# Engineering an antibody Fv against a Bro-N domain-containing protein

The binder covers a mostly helical surface of a Bro-N domain-containing protein, together with neighboring loops. Here, nonpolar side chains lie among positively charged ones.

Target sequence: MEGQITKAFESTSIRTAWNEEEEEWYFSVVDVVGVLTESIDYQTARNYWKVLKARLKSEGFEPVTNCNQLKMKSADGKMRLTDVANTEQLLRIIQSVPSKKAEPFKMWLAQVGRERIENIAGNQKETSEKN

Starting Fv: VH: EVQLVQSGAEVKKPGSSVKVSCKASGGTFRLYTYSWVRQAPGQGLEWMGAITPDLDTANYAQKFQGRVTITADESTSTAYMELSSLRSEDTAVYYCARLDLFSQSLDYWGQGTLVTVSS VL: NFMLTQPHSVSESPGKTVTISCTRSSGSIGSSFVQWYQQRPGSAPTTVIYEDSKRPSGVPDRFSGSIDSSSNSASLTISGLKTEDEADYYCQSGSRAQQIVVFGGGTKLTVL

Backbone model:
């Protein structure tokens, strides 16, 4: 399963990709930061992430700031290297951004983070989707 | 400890300009936003604008657009506010204050700079 | 753009409780964080409340902040009033989207 999937939080699109080897979702960090800061455009969200990333590095939170990069489709249709983070990394980033959106976003992230793209080999596990 | 130290008081004539400096110490200068806030005698606080040095961008209150210029020098950790075409109504104490970009809180304030505009 | 409206003055006796309101003219008060500053004559303002209800280190817990969505306002409450609390108080909010800062008009607190 390659390619980008866009998931919505409160009408805001967040670019995601499934990592087959780790069996987890990765999220565009700039898209998430844009939600948390309520940025009006992508460049504003990028500016917030630039400052936040530098602060986290200076405070010694390098595991959080050493995000993977994936090529993801931008609004103009071109593929660009984009910082991505799994749910665990995002939760730590969210802790660093004072935001009235933080709690509802964490709840959304927990739900989306458990989703999977495909079923394993015909076995349908009894999963959290039934609960 | 974060400290903001401003330049000294100035007396100016109408029609001239003033440039106030704000030297930051005790923190990472480029990662914060520096606001300028003025207070006329007996009046409230009035936000003029701000700069984020790492982004090299300045934003201004509409009232001051065209008369105020806010800049920063990362090499000296100093922010500047220049107000042109001075009028007697511009007599005020001018504060610099550090804005946390994320909380939108002015967490550290300079001591203030009195600018008096009189003929 | 929006305005923040505060009462011009409030007064109360030592030991009592006072509440200073800060009403937002348009948009939701809850959409942005509200800060409160104390200013004594001849001094720069200092923060007493940030992020709606948090206190910086050194600010006593008799200072508290709250948000009331129904009246579209924020409040600073000072209990156990002391004469040293006599000062001007400003609320402040803003907009990350528009990158602006907005102050209330200020409230003079007199402790009689």
């Amino acid at each position: 399963m390659e390619g980008q999937i866009t998931k919505a939080f409160e009408s805001t699109s967040i670019r995601t990709a499934w990592n087959e080897e780790e069996e987890e979702w990765y999220f565009s960090v700039v898209d998430v930061v844009g939600v948390l800061t309520e940025s009006i455009d992508y460049q504003t969200a990028r500016n917030y992430w630039k400052v936040l990333k530098a602060r986290l590095k200076s405070e010694g939170f390098e595991p959080v700031t050493n995000c993977n990069q994936l090529k993801m489709k931008s609004a103009d249709g071109k593929m660009r290297l984009t910082d991505v983070a799994n749910t665990e990394q995002l939760l730590r980033i969210i802790q660093s951004v004072p935001s009235k959106k933080a709690e509802p976003f964490k709840m959304w992230l927990a739900q989306v983070g458990r989703e999977r793209i495909e079923n394993i080999a015909g076995n349908q596990k009894e999963t959290s989707e039934k609960n | 400890e974060v400290q903001l130290v401003q330049s000294g008081a100035e007396v100016k004539k109408p029609g001239s300009s003033v440039k106030v400096s704000c030297k930051a110490s005790g923190g990472t200068f480029r990662l914060y936003t520096y606001s300028w806030v003025r207070q006329a005698p007996g009046q409230g606080l009035e936000w003029m604008g701000a700069i984020t040095p790492d982004l090299d961008t300045a934003n201004y209150a509409q009232k001051f657009q065209g008369r105020v210029t806010i800049t920063a020098d990362e090499s000296t950790s100093t922010a500047y506010m220049e107000l042109s075409s001075l009028r007697s109504e511009d007599t005020a104490v001018y504060y610099c204050a550090r804005l946390d970009l994320f909380s939108q809180s002015l967490d550290y304030w300079g001591q203030g700079t009195l600018v008096t505009v009189s003929s | 753009n929006f305005m923040l409206t505060q009462p011009h003055s409030v007064s109360e006796s030592p030991g009592k409780t006072v509440t200073i309101s800060c009403t937002r003219s348009s948009g939701s008060i809850g959409s942005s964080f509200v800060q409160w500053y104390q200013q004594r004559p001849g001094s720069a303002p200092t923060t007493v409340i940030y992020e709606d209800s948090k206190r910086p280190s050194g600010v006593p817990d008799r200072f508290s902040g709250s948000i009331d969505s129904s009246s579209n306002s924020a409040s600073l409450t000072i209990s156990g009033l002391k004469t040293e609390d006599e000062a001007d108080y400003y609320c402040q909010s803003g907009s990350r989207a528009q990158q602006i800062v907005v102050f209330g008009g200020g409230t003079k607190l007199t402790v009689l």

All structures and binding outcomes come from computation, not experiment. H: and L: mark the binder's heavy and light chains, numbered sequentially, while target residues have no prefix. Each step modifies the template, the best design so far, and only predicted improvements are carried forward.

## Step 1: H:L55Q

H:L55, in CDR-H2, rests against N47 and V51. Per the model, H:L55Q probably lowers affinity sharply. No reliable pose emerges, but polar glutamine may be a poor partner for nonpolar V51.

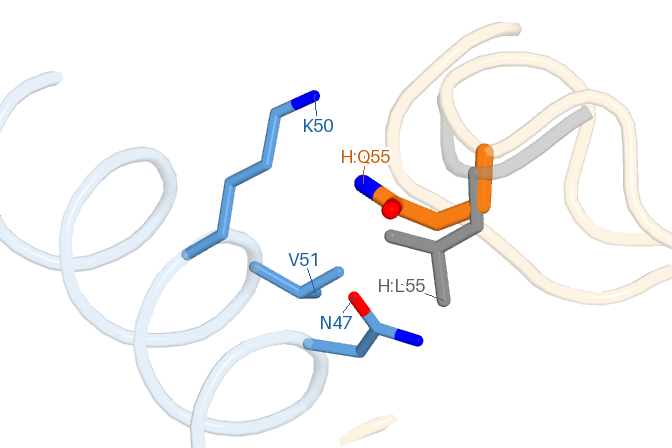
H:L55Q is overlaid on the template's pose, with the old side chain gray, the new one orange, and target N47, K50 and V51 blue. Each close-up shows one of several predicted models, with close polar atoms joined by dashes; the text follows the consensus of the predictions, so the two can differ.

## Step 2: L:R96L

L:R96, in CDR-L3, hydrogen-bonds to the backbone of L36 and P98 and contacts T37 and Y48. Given L:R96L, the Fv is predicted to bind better, and this becomes the template. Leucine only grazes Y48, but L:A97 gains packing and a backbone hydrogen bond there. Removing arginine may let the loop settle more favorably.

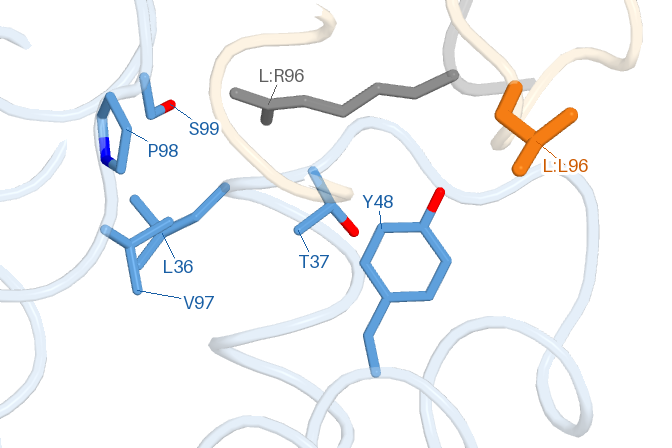
L:R96L is shown with L36, T37, Y48, V97, P98 and S99.

## Step 3: H:R30P + H:Y32R + L:F33G

In CDR-H1, H:R30 has no stable contact and H:Y32 lies against R55. L:F33, in CDR-L1, covers P98, S99 and K100. The combination is expected to weaken binding greatly and yields no dependable pose. Losing two aromatic rings is a plausible cause, though no change is isolated.

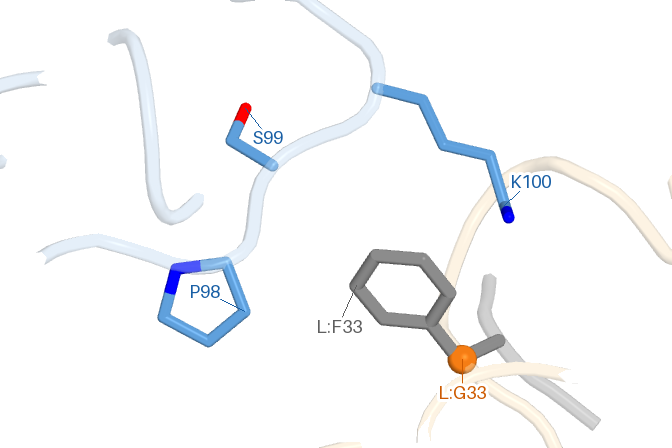
L:F33G is shown with P98, S99 and K100.

## Step 4: L:E51M

L:E51, in CDR-L2, sits against P98. With L:E51M, predicted affinity is essentially neither gained nor lost, so glutamate stays. Methionine still meets P98. New contacts (H:L101 with L52, H:F102 with L56, H:Q104 with P98) may offset lost ones (H:D54 with K50, H:F102 with T37 and Y48).

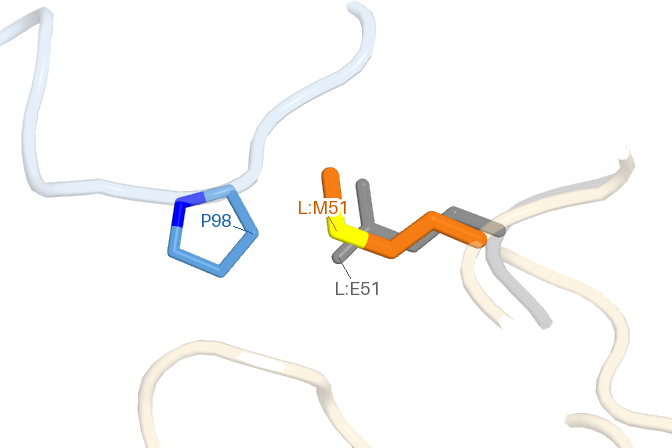
L:E51M appears beside P98.

## Step 5: H:D54Q

H:D54, in CDR-H2, makes a backbone hydrogen bond with K50. The model suggests that H:D54Q lowers affinity. Glutamine leans on V51 instead, and L:A97 loses its hold on Y48. The new packing apparently fails to repay these losses.

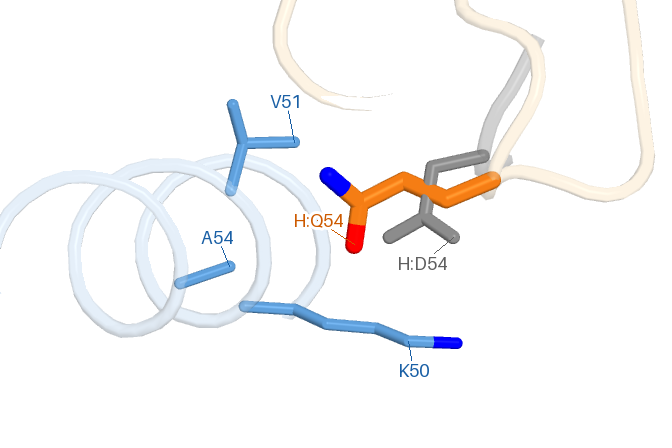
H:D54Q is shown with K50, V51 and A54.

## Step 6: H:L31D + L:S31A + L:E51D

H:L31, in CDR-H1, contacts A54 and R55, with a backbone hydrogen bond to the latter. L:S31 brushes E38 and K100, and L:E51 meets P98. With these changes, the Fv is predicted to bind far worse. The model cannot place it confidently. Burying a charge against A54 could be costly, but any of the three may contribute.

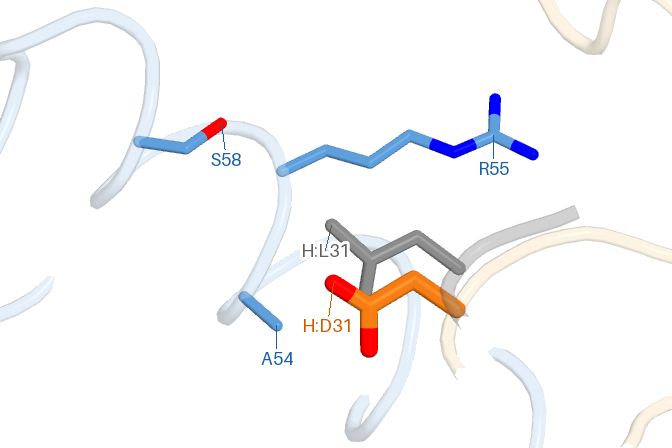
H:L31D is overlaid on the template's pose near A54, R55 and S58.

## Step 7: H:D100Q

H:D100, in CDR-H3, forms a salt bridge with R55. H:D100Q is expected to weaken binding greatly. Neutral glutamine hardly reaches R55, the pose shifts, H:F102 leaves R55, and L:A97 leaves Y48. The charge pair probably helps position the whole Fv.

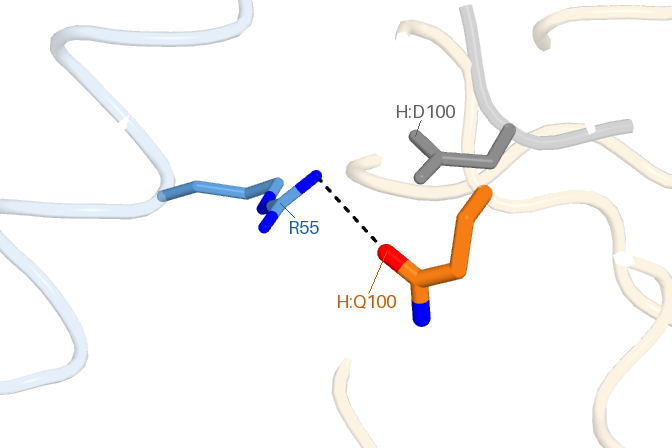
H:D100Q appears beside R55.

## Step 8: H:L101I + L:A97L + L:Q99S

H:L101, in CDR-H3, contacts Y48 and V51. L:A97 packs and hydrogen-bonds with Y48, while L:Q99 has no lasting contact. As a result of these changes, much predicted affinity is lost.

Isoleucine keeps only Y48, and serine stays unengaged. L:L97 touches T37, T44 and Y48 but lacks the backbone hydrogen bond. Its bulk may displace the loop, although its effect is not isolated.

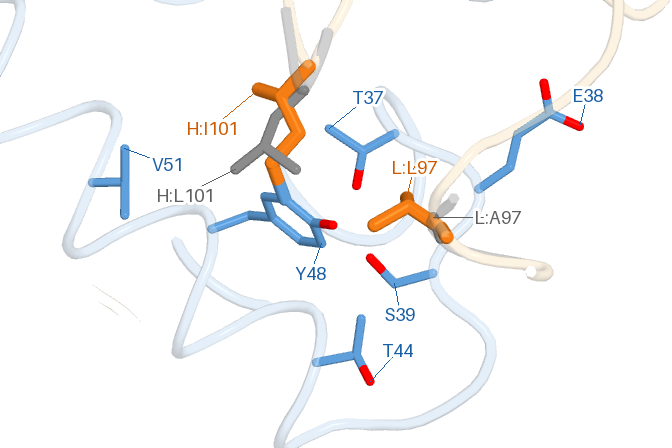
L:A97L and H:L101I are shown with T37, E38, S39, T44, Y48 and V51.

## Step 9: H:D100Q + H:L101F + L:A97L

H:D100 pairs with R55, H:L101 touches Y48 and V51, and L:A97 holds Y48. Per the model, this trio probably lowers affinity severely, leaving no trustworthy pose. H:D100Q alone may suffice, as step 7 suggests, so little is learned about the two larger side chains.

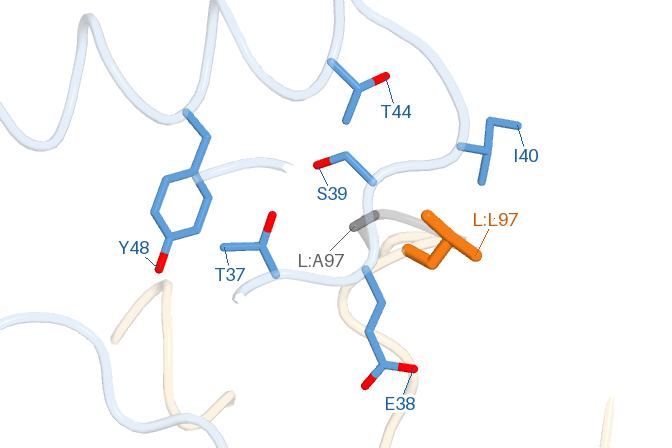
L:A97L is shown with T37, E38, S39, I40, T44 and Y48.

## Step 10: L:F33D

L:F33 lies across P98, S99 and K100. Given L:F33D, the Fv is predicted to bind much worse, and its placement becomes uncertain. Aspartate might attract K100, but it seemingly cannot replace the ring's broad nonpolar surface.

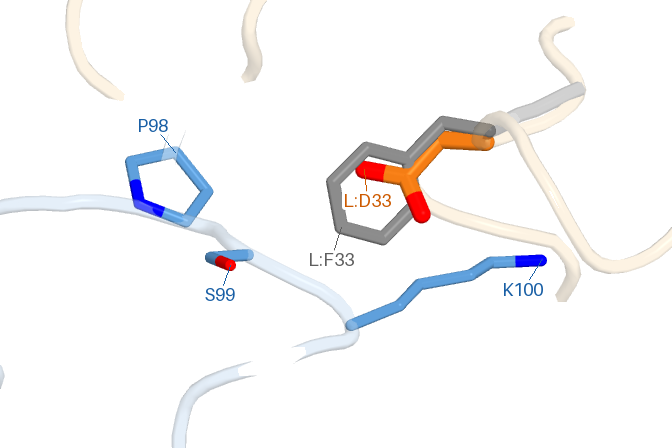
L:F33D is overlaid on the template's pose near P98, S99 and K100.

## Step 11: H:L101W + L:E51I + L:A97W

H:L101 meets Y48 and V51, L:E51 meets P98, and L:A97 meets Y48. These changes are expected to weaken binding drastically. No convincing pose forms. Two tryptophans may overcrowd the space around Y48, though L:E51I could also contribute.

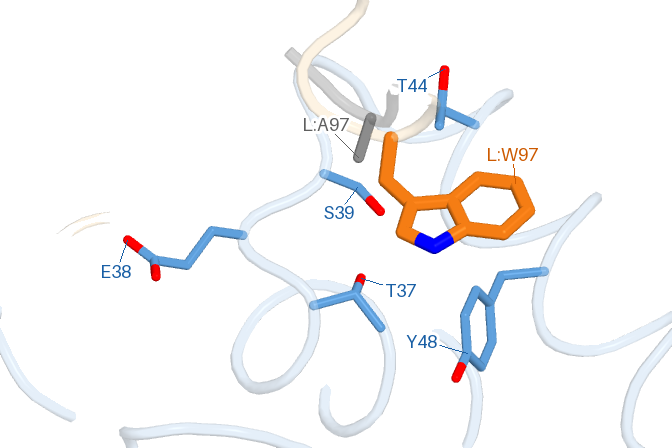
L:A97W is shown with T37, E38, S39, T44 and Y48.

## Step 12: H:L31Y

H:L31 rests on A54 and R55. As a result of H:L31Y, modelled affinity is lost. Tyrosine retains A54 but gives up both the packing and the backbone hydrogen bond with R55, suggesting that its ring fits this helix less well than leucine.

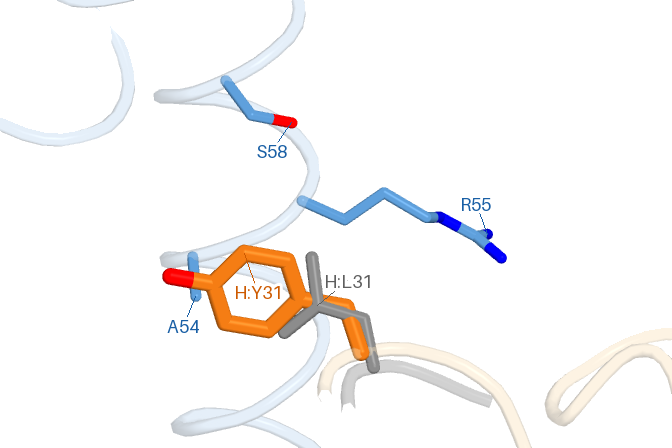
H:L31Y is shown with A54, R55 and S58.

## Step 13: L:I29Y

L:I29, in CDR-L1, makes glancing contact with K100. According to the model, L:I29Y probably leaves affinity about the same, and the template stands. Tyrosine gains a backbone hydrogen bond to K100 as L:G30 loses one, and L:Q99 reaches I40. This looks like an even exchange.

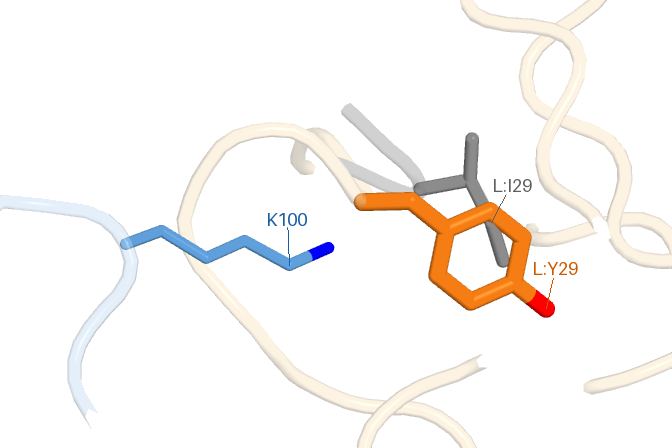
L:I29Y appears beside K100.

## Step 14: L:E51Y

L:E51 contacts P98. If the Fv is given L:E51Y, it is predicted to bind far worse. There is no reliable pose to explain why, but a rigid ring may not fit where flexible glutamate and methionine do.

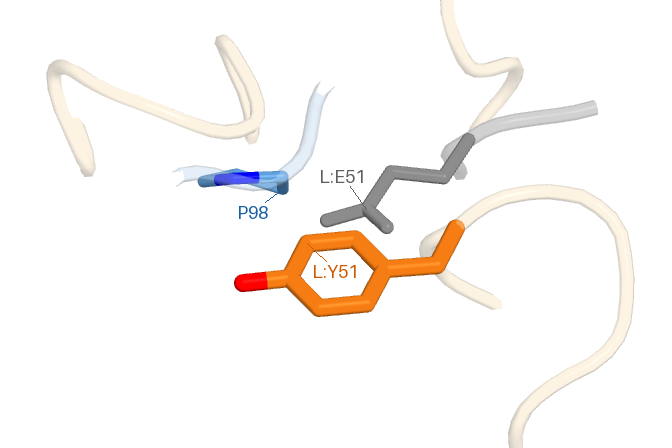
L:E51Y appears beside P98.

## Step 15: H:D54L + H:L101I + L:Q99S

H:D54 hydrogen-bonds with K50, H:L101 touches Y48 and V51, and L:Q99 has no steady partner. The combination is expected to improve binding and becomes the template.

H:L54 trades the hydrogen bond for packing against K50 and V51. H:I101 keeps both contacts, L:S99 remains free, and H:F102 leaves R55. Leucine may suit V51 and the hydrocarbon stem of K50 better than glutamine does in step 5, but the credit cannot be divided. The other two changes also occur in step 8, which adds suspicion to L:A97L there.

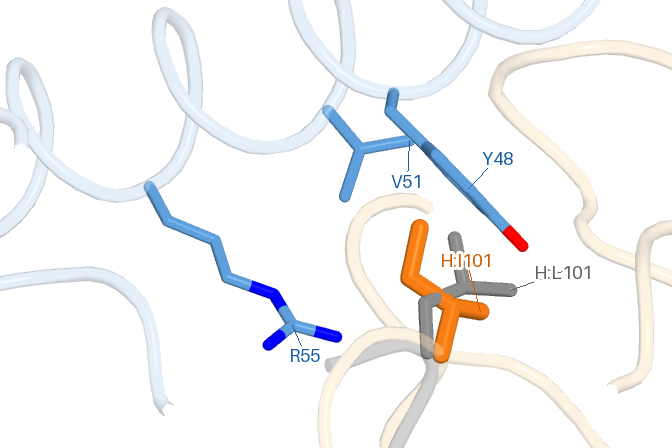
H:L101I is shown with Y48, V51 and R55.

## Step 16: L:E51M

L:E51 still sits against P98 in the new template. As a result of L:E51M, predicted affinity is gained, and the change is kept.

Methionine preserves the P98 contact, H:I101 adds L52 and R55, and H:F102 regains R55 while leaving T37 and Y48. H:L31 loses its hydrogen bond to R55. Since the same change is neutral in step 4, its benefit seems to depend on the surrounding sequence, perhaps through CDR-H3 packing.

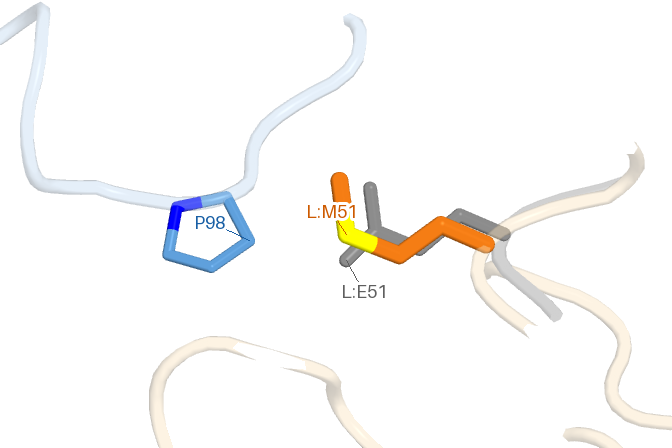
L:E51M appears beside P98.

## The resulting design

The best design carries H:D54L + H:L101I + L:E51M + L:R96L + L:Q99S. It is predicted to bind far better than the starting Fv, with a confidently modelled interface.

Final Fv: VH: EVQLVQSGAEVKKPGSSVKVSCKASGGTFRLYTYSWVRQAPGQGLEWMGAITPLLDTANYAQKFQGRVTITADESTSTAYMELSSLRSEDTAVYYCARLDIFSQSLDYWGQGTLVTVSS VL: NFMLTQPHSVSESPGKTVTISCTRSSGSIGSSFVQWYQQRPGSAPTTVIYMDSKRPSGVPDRFSGSIDSSSNSASLTISGLKTEDEADYYCQSGSLAQSIVVFGGGTKLTVL

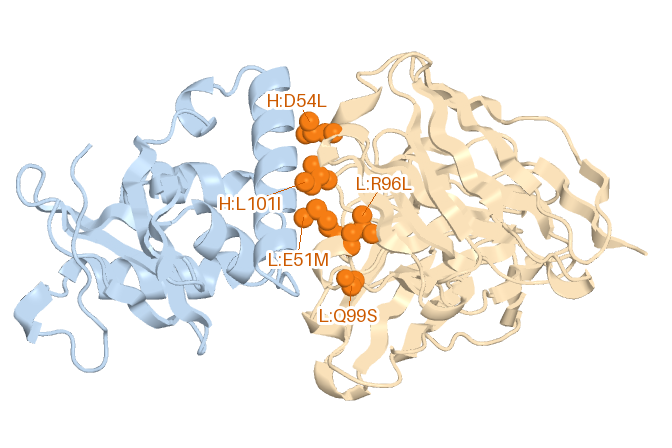
The final complex shows the target in pale blue and the binder in pale orange, with changed side chains as orange spheres.

## What this target wants from a binder

Along the helix from N47 to L56, the predictions favor nonpolar packing around one salt bridge, H:D100 to R55. Aliphatic H:L31, H:L54, H:L55 and H:I101 cover this face, joined by aromatic H:Y32 and H:F102.

At the loop from P98 to K100, they favor aromatic L:F33 and, in the final context, flexible L:M51. L:S32 and L:D52 supply a backbone hydrogen bond and a salt bridge to K100, though neither is tested. In CDR-L3, leucine is preferred to arginine at L:96, and a small residue appears safest at L:97, which ends up against T37, S39 and I40.

The predictions argue against neutralizing H:D100, placing polar side chains at H:55 or L:33, and putting tyrosine at H:31 or L:51. Large rings at H:101 and added bulk at L:97 also look risky, although that evidence comes only from combined changes.